Fitting a minibinder to an algal protease-like protein

The surface our binder covers is an exposed strand edge, flanked by hydrophobic side chains and by loops bearing polar and charged groups. It belongs to a mitochondrial inner membrane protease subunit 1-like protein from Chlorellaceae, of which we may be seeing just one domain. All structures and binding effects here are model predictions, and experiments might show something different.

Here is the target: MAAIYLVREYVVEFMVCIGPSMMPTFNPRGDVTLVEHVSVWTHNIQIGDVVLARSAQNPRHSVMKRVLGMEGDMVYIPSATKLGLGRTVEVPRGHVWLQGDNFANSTDSRHYGAVPYALLRGRVFLKVWPPWEAGWVERGLDLQPWQADELEKQRRQRAEEEAEQQRRQARLR

And here is the starting binder, 76 residues long: PINAQNASFSLAEWFYNNYSEEDFEKYQDYLGSDLIFDLDELEELAELINASGDYSKEGIDRIIREFVERVRRERQ

The binder's short strand pairs with target Val16 and Ile18 through backbone hydrogen bonds. Its first helix reaches target Arg29 and Trp129, and its third touches target Phe14. In each round, a script edits the binder, and we compare the result with the best design so far, the baseline.

We begin with p.Phe24Trp and p.Val71Ile. Binder Phe24, in the second helix, rests on target Ile18, Gly19 and Pro20, while Val71, in the fourth, has no lasting contact. Computed binding is essentially unchanged, so the baseline stays. Tryptophan touches the same three residues and isoleucine still touches none, suggesting that the extra bulk finds little to do.

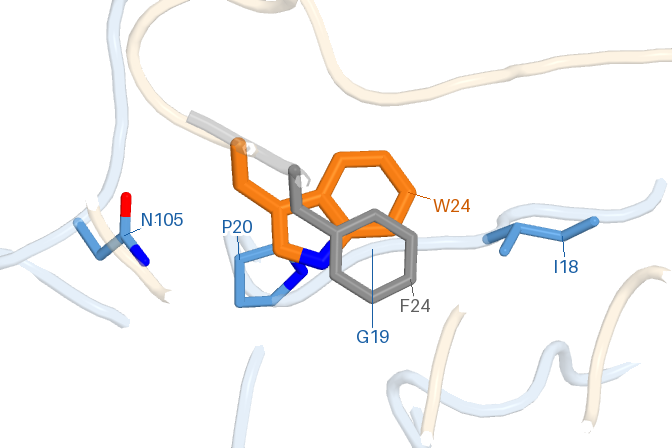
Here p.Phe24Trp lies by target Ile18, Gly19 and Pro20, with the old side chain gray, the new one orange and target residues blue. Here and below, any dashes link polar atoms that lie close in one sampled model; the discussion ignores those that don't recur across predictions.

Round two tries p.Ile36Leu alone. Ile36 extends from the binder's strand to target Cys17, Ser62 and Met64. The edit is predicted to impair binding and is dropped. The complex has no reliable placement, so we cannot read new contacts. Leucine is just as hydrophobic but branches farther from the backbone, so shape probably matters here.

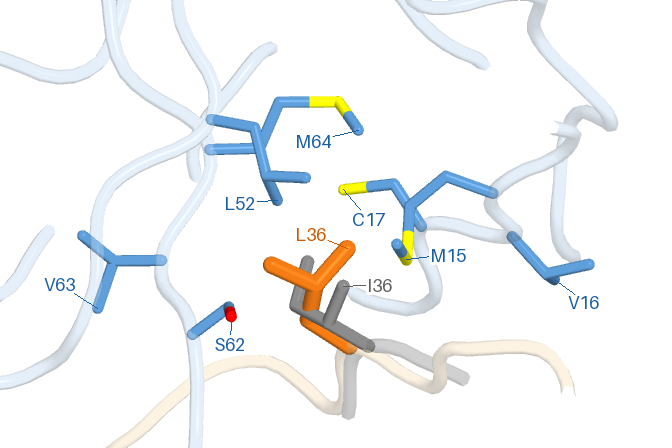
The edit p.Ile36Leu is shown with target Cys17, Ser62 and Met64.

Next come p.Phe9His and p.Leu42Glu. Binder Phe9, in the first helix, meets target Trp129, and Leu42, in the third, meets target Val16. This variant is a poorer predicted binder, and we discard it. Again the pose is uncertain. Both edits put polar groups at hydrophobic contacts, and either could be responsible.

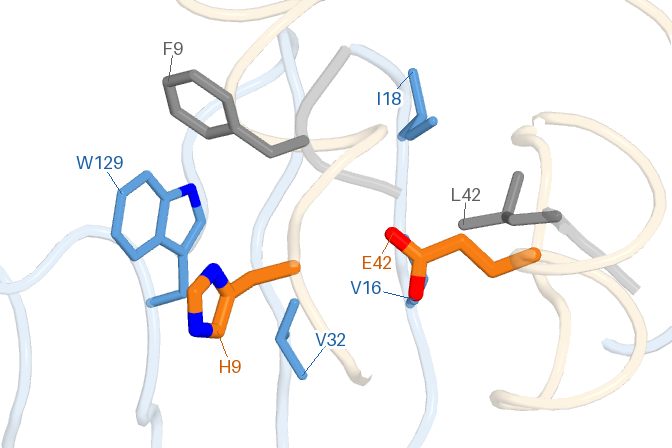
The edits p.Leu42Glu and p.Phe9His appear with target Val16 and Trp129.

Round four makes p.Gln5Phe, where the binder's first helix has no consistent contact with the target. Computed binding goes up, giving us a new baseline. The ring lies against target Phe14, and the pose shifts: binder Ala4 and Ser8 also reach that residue, and Leu11 reaches target Val16, although a few other contacts disappear. Covering an exposed aromatic side chain plausibly helps seat the whole helix.

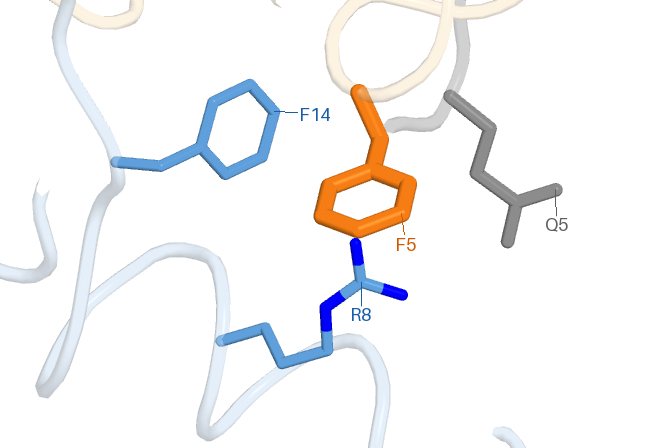
With the old binder laid onto the new pose, p.Gln5Phe is seen beside target Arg8 and Phe14.

Now consider p.Ala12Met with p.Gln28Ser. Ala12, in the binder's first helix, grazes target Val16, Arg29, Val32 and Trp129, while Gln28, in a loop, brushes target Asn105. The pair is predicted to bind worse and is set aside. Methionine contacts target Val16, Gly30 and Trp129, and serine contacts target Pro20, but binder Ala4 and Ser8 leave target Phe14. Perhaps the longer side chain displaces the helix.

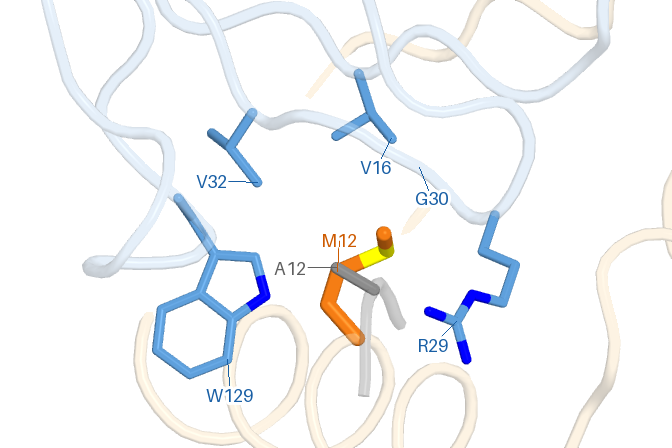
The edit p.Ala12Met sits among target Val16, Gly30 and Trp129.

Round six combines p.Glu21Met and p.Phe37Met. Binder Glu21, in the second helix, leans on target Arg29. Phe37, in the strand, meets target Val16 with both side chain and backbone. The combination is predicted to diminish binding, and the baseline holds. Met21 touches target Pro28 and Arg29, while Met37 keeps only the backbone bond. Losing the ring's packing, or a negative charge beside arginine, could explain it.

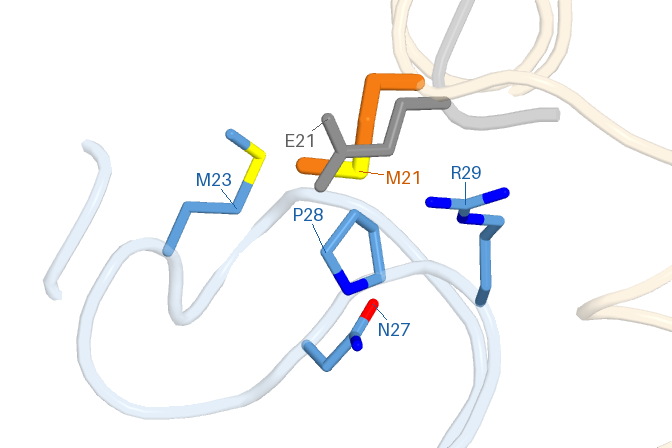
This view shows p.Glu21Met near target Pro28 and Arg29.

Then we have p.Gly32Glu and p.Ile36Phe. Binder Gly32, in a loop, skims target Val63, Lys65, Thr107 and Tyr112, and Ile36 now rests on target Cys17 and Ser62. Computed binding goes down sharply, so neither edit survives. Glutamate hydrogen-bonds to target Ser55, and phenylalanine adds target Met15, Val63 and Met64, yet other contacts break. The ring may crowd its site, or the loop may need glycine's flexibility.

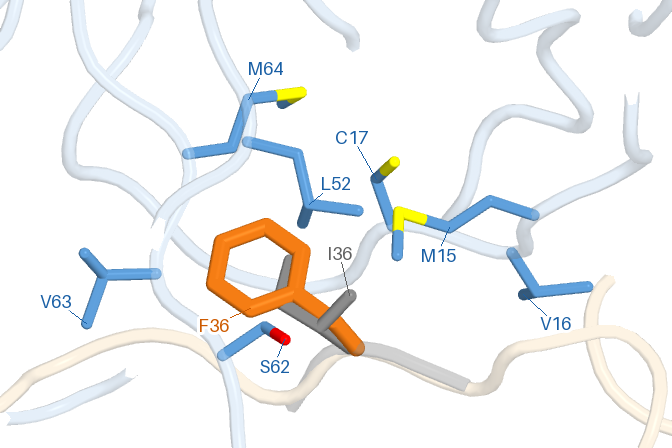
The edit p.Ile36Phe is drawn with target Met15, Cys17 and Ser62 through Met64.

Round eight pairs p.Phe5Leu with p.Ile36Thr, replacing the binder's ring on target Phe14 and its isoleucine on target Cys17 and Ser62. The result is predicted to bind worse and is not kept. Leucine still reaches target Phe14. Threonine touches target Met15, Leu52 and Val63 and bonds to the backbone of target Ser62, but loses Cys17. Both edits shrink a hydrophobic surface, a likely cost.

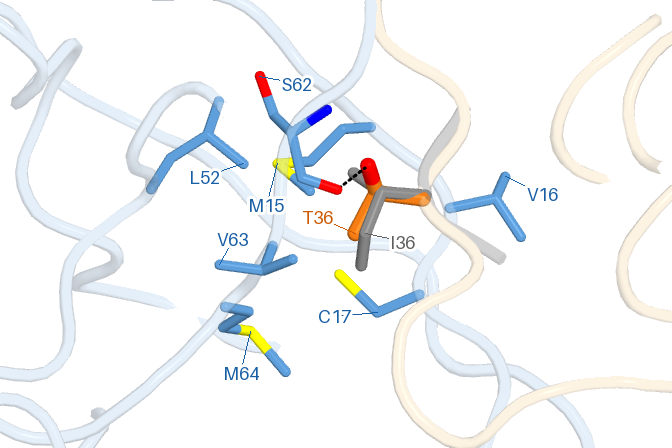
Here p.Ile36Thr appears with target Met15, Leu52, Ser62 and Val63.

Round nine brings p.Asp34Glu and p.Leu42Val. Binder Asp34, just before the strand, touches target Ile18 and Gly19 and hydrogen-bonds to target Ser21. Leu42 covers target Phe14, Met15 and Val16. We get a much poorer predicted binder and keep the baseline. Glutamate retains a bond to target Ser21, adding one to the Met64 backbone and a salt bridge with Lys65. Valine, however, hardly reaches even target Phe14, and that lost packing may outweigh the polar gains.

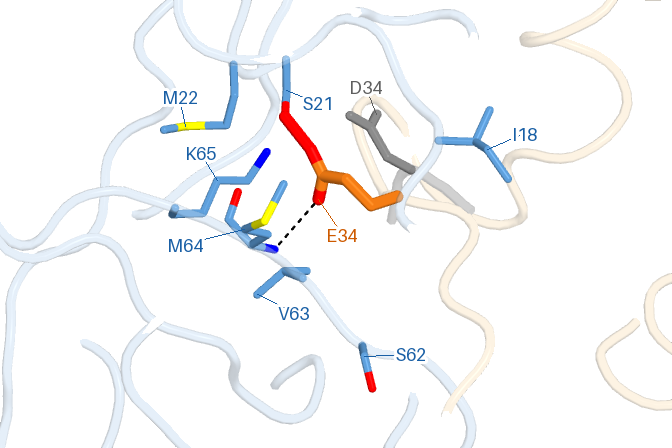
The edit p.Asp34Glu is shown near target Ser21, Met64 and Lys65.

In round ten we make p.Tyr16Arg and p.Leu35Ile. Tyr16, in the binder's first helix, hydrogen-bonds with target Asn27 and Arg29 and touches target Pro130 and Trp132. Leu35, in the strand, packs and pairs with target Ile18. Together the edits are predicted to boost binding, and both enter the baseline. Arginine forms salt bridges with target Asp31 and Glu133, bonds to the Gly30 backbone and lies against Trp129. Isoleucine keeps only the backbone pairing. The salt bridges seem the likelier explanation, despite the like charge of target Arg29 nearby, but neither edit is tested alone.

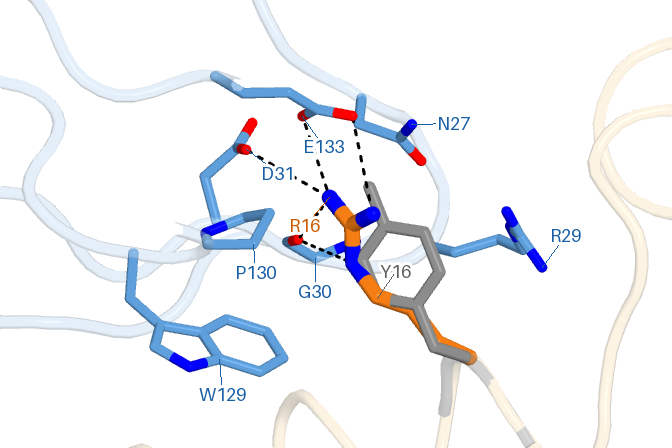
With the old binder overlaid on the new pose, p.Tyr16Arg is seen with target Arg29, Asp31 and Glu133.

Round eleven tests p.Ala4Arg with p.Ile36Leu. Binder Ala4 sits against target Phe14, and Ile36 against target Met15, Cys17, Ser62 and Val63. This is predicted to impair binding severely, and we drop it. Arginine finds no stable partner, while leucine keeps isoleucine's contacts and adds target Met64. The lost alanine contact may matter, but leucine also fared poorly alone, for reasons these contacts do not reveal.

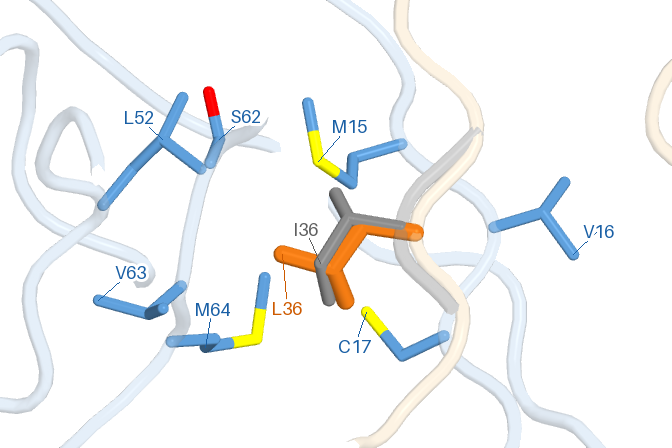
The edit p.Ile36Leu lies among target Met15, Cys17 and Ser62 through Met64.

Next are p.Gln28Ser and p.Leu39Gln. Binder Gln28 still only brushes target Asn105, and Leu39, in the third helix, rests on target Glu13 and Phe14. This design is a better predicted binder and becomes the baseline. Serine remains peripheral. Gln39 preserves the packing and hydrogen-bonds to the backbone of target Phe14 through both its backbone and its side chain. Satisfying more of the exposed strand edge probably helps, though we cannot separate the edits.

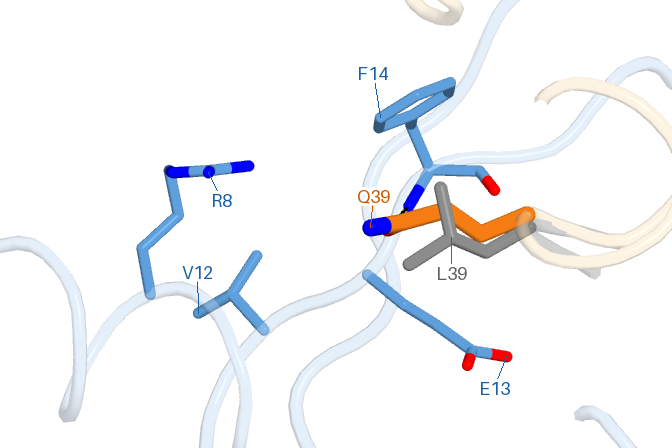
This close-up shows p.Leu39Gln beside target Glu13 and Phe14.

Round thirteen introduces p.Phe15Val and p.Glu21Gly. Phe15, in the binder's first helix, touches target Ile18, while Glu21 hydrogen-bonds to target Asn27 and leans on Arg29. Computed binding goes down steeply, and the baseline stands. Valine still meets target Ile18, but glycine loses the hydrogen bond and scarcely contacts target Arg29. Smaller side chains likely leave gaps, and glycine may loosen its helix.

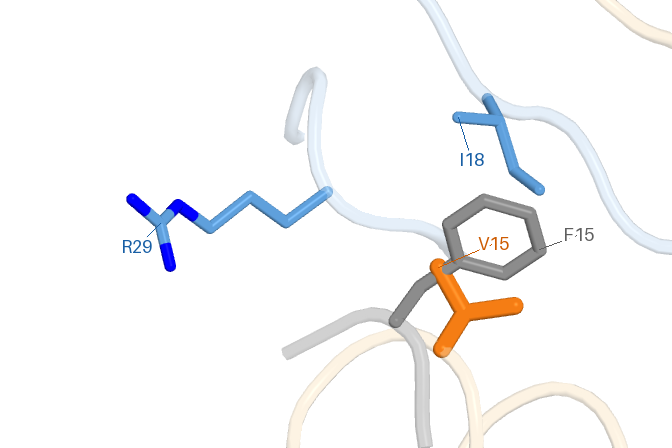
The edit p.Phe15Val is drawn with target Ile18 and Arg29.

Now take p.Leu31Phe and p.Leu42Tyr. Binder Leu31, in a loop, has no regular partner, and Leu42 covers target Phe14 through Val16. The variant is predicted to bind far worse and is discarded. Phe31 finds no partner either. Tyrosine keeps leucine's contacts and bonds to the backbone of target Val16, but binder Ala4, Ser8 and Leu11 each lose a contact. The larger ring may push the first helix aside.

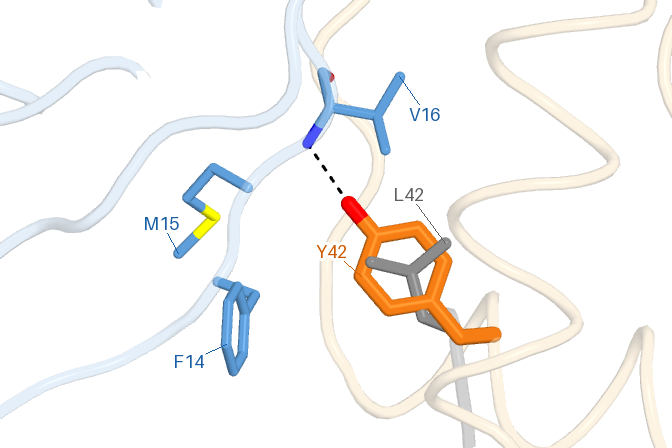
Here p.Leu42Tyr faces target Phe14, Met15 and Val16.

Round fifteen is p.Asp34Met alone, at the binder residue that touches target Gly19 and hydrogen-bonds to Ser21. It is predicted to bind about as well, leaving the baseline in place. Methionine gives up that bond and packs against target Cys17, Ile18, Gly19, Met22 and Met64. Hydrophobic contact apparently compensates for the polar interaction.

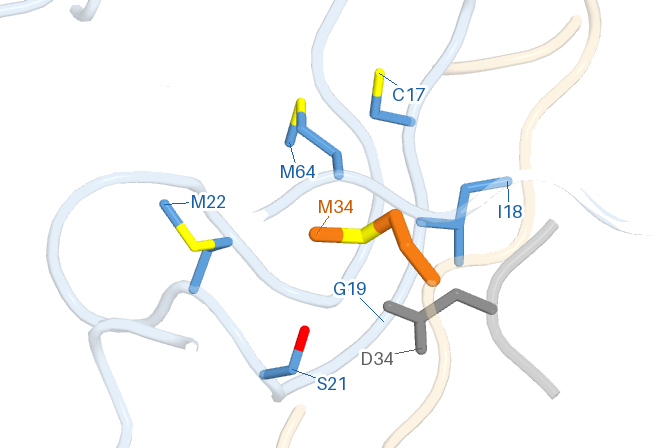
With the old binder superposed on the new pose, p.Asp34Met appears among target Cys17, Ser21, Met22 and Met64.

Round sixteen makes p.Phe9Trp and p.Phe24Trp. Binder Phe9 touches target Val32 and Trp129, and Phe24 spans target Ile18, Gly19, Pro28 and Arg29. Computed binding barely moves, and neither edit is adopted. Trp9 keeps only target Trp129, and Trp24 only target Ile18 and Gly19. The larger rings seem tolerated without offering an advantage.

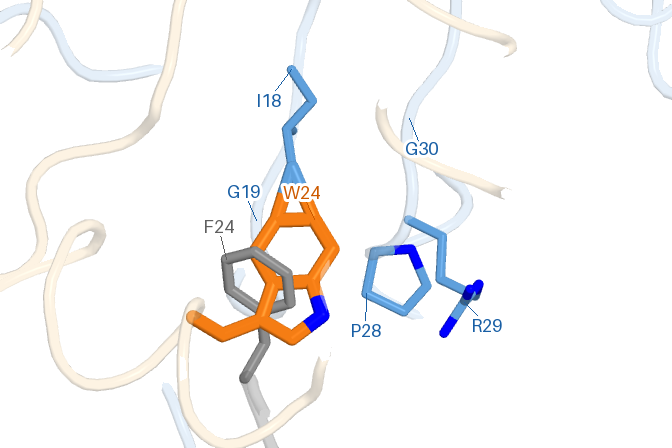
The edit p.Phe24Trp is shown by target Ile18, Gly19, Pro28 and Arg29, with the old binder laid onto the new pose.

The best design, then, comes from round twelve and carries p.Gln5Phe, p.Tyr16Arg, p.Gln28Ser, p.Leu35Ile and p.Leu39Gln. It is predicted to bind far better than the start, with a confidently modelled interface.

Its sequence is: PINAFNASFSLAEWFRNNYSEEDFEKYSDYLGSDIIFDQDELEELAELINASGDYSKEGIDRIIREFVERVRRERQ

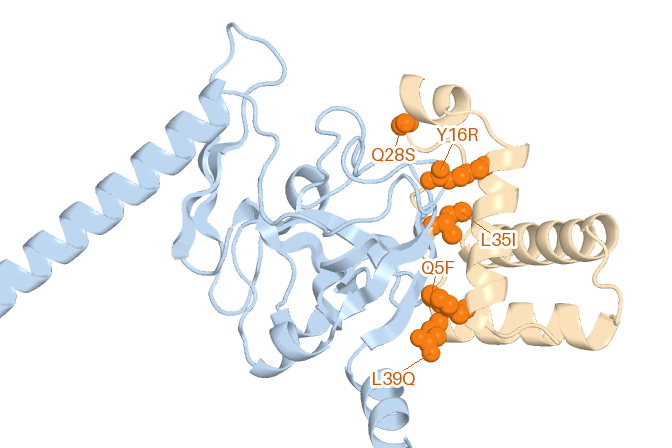
The whole final complex shows the target in pale blue, the binder in pale orange and the side chains that differ from the start as orange spheres.

So what does this target want? The predictions favor backbone pairing along target Phe14, Val16 and Ile18, supplied by binder Gln39, Phe37 and Ile35, with the glutamine's amide adding a further bond. Around that edge they favor hydrophobic cover: an aromatic ring at binder position 5 against target Phe14, isoleucine at 36 by target Cys17, leucine at 42 over target Phe14 through Val16, and phenylalanine at 15 on target Ile18. On the loop side, they favor arginine at binder position 16, reaching target Asp31 and Glu133, and glutamate at 21, beside target Asn27 and Arg29.

There is some freedom, since binder positions 9 and 24 accept either phenylalanine or tryptophan, and 34 accepts aspartate or methionine. The predictions argue against replacing binder Ile36 or Leu42, enlarging Ala4, Ala12 or Gly32, and trimming Phe15 or Glu21, although most of those warnings rest on paired edits. Above all, they favor side chains that fit without disturbing their neighbors, because new contacts alone often come with poorer predicted binding.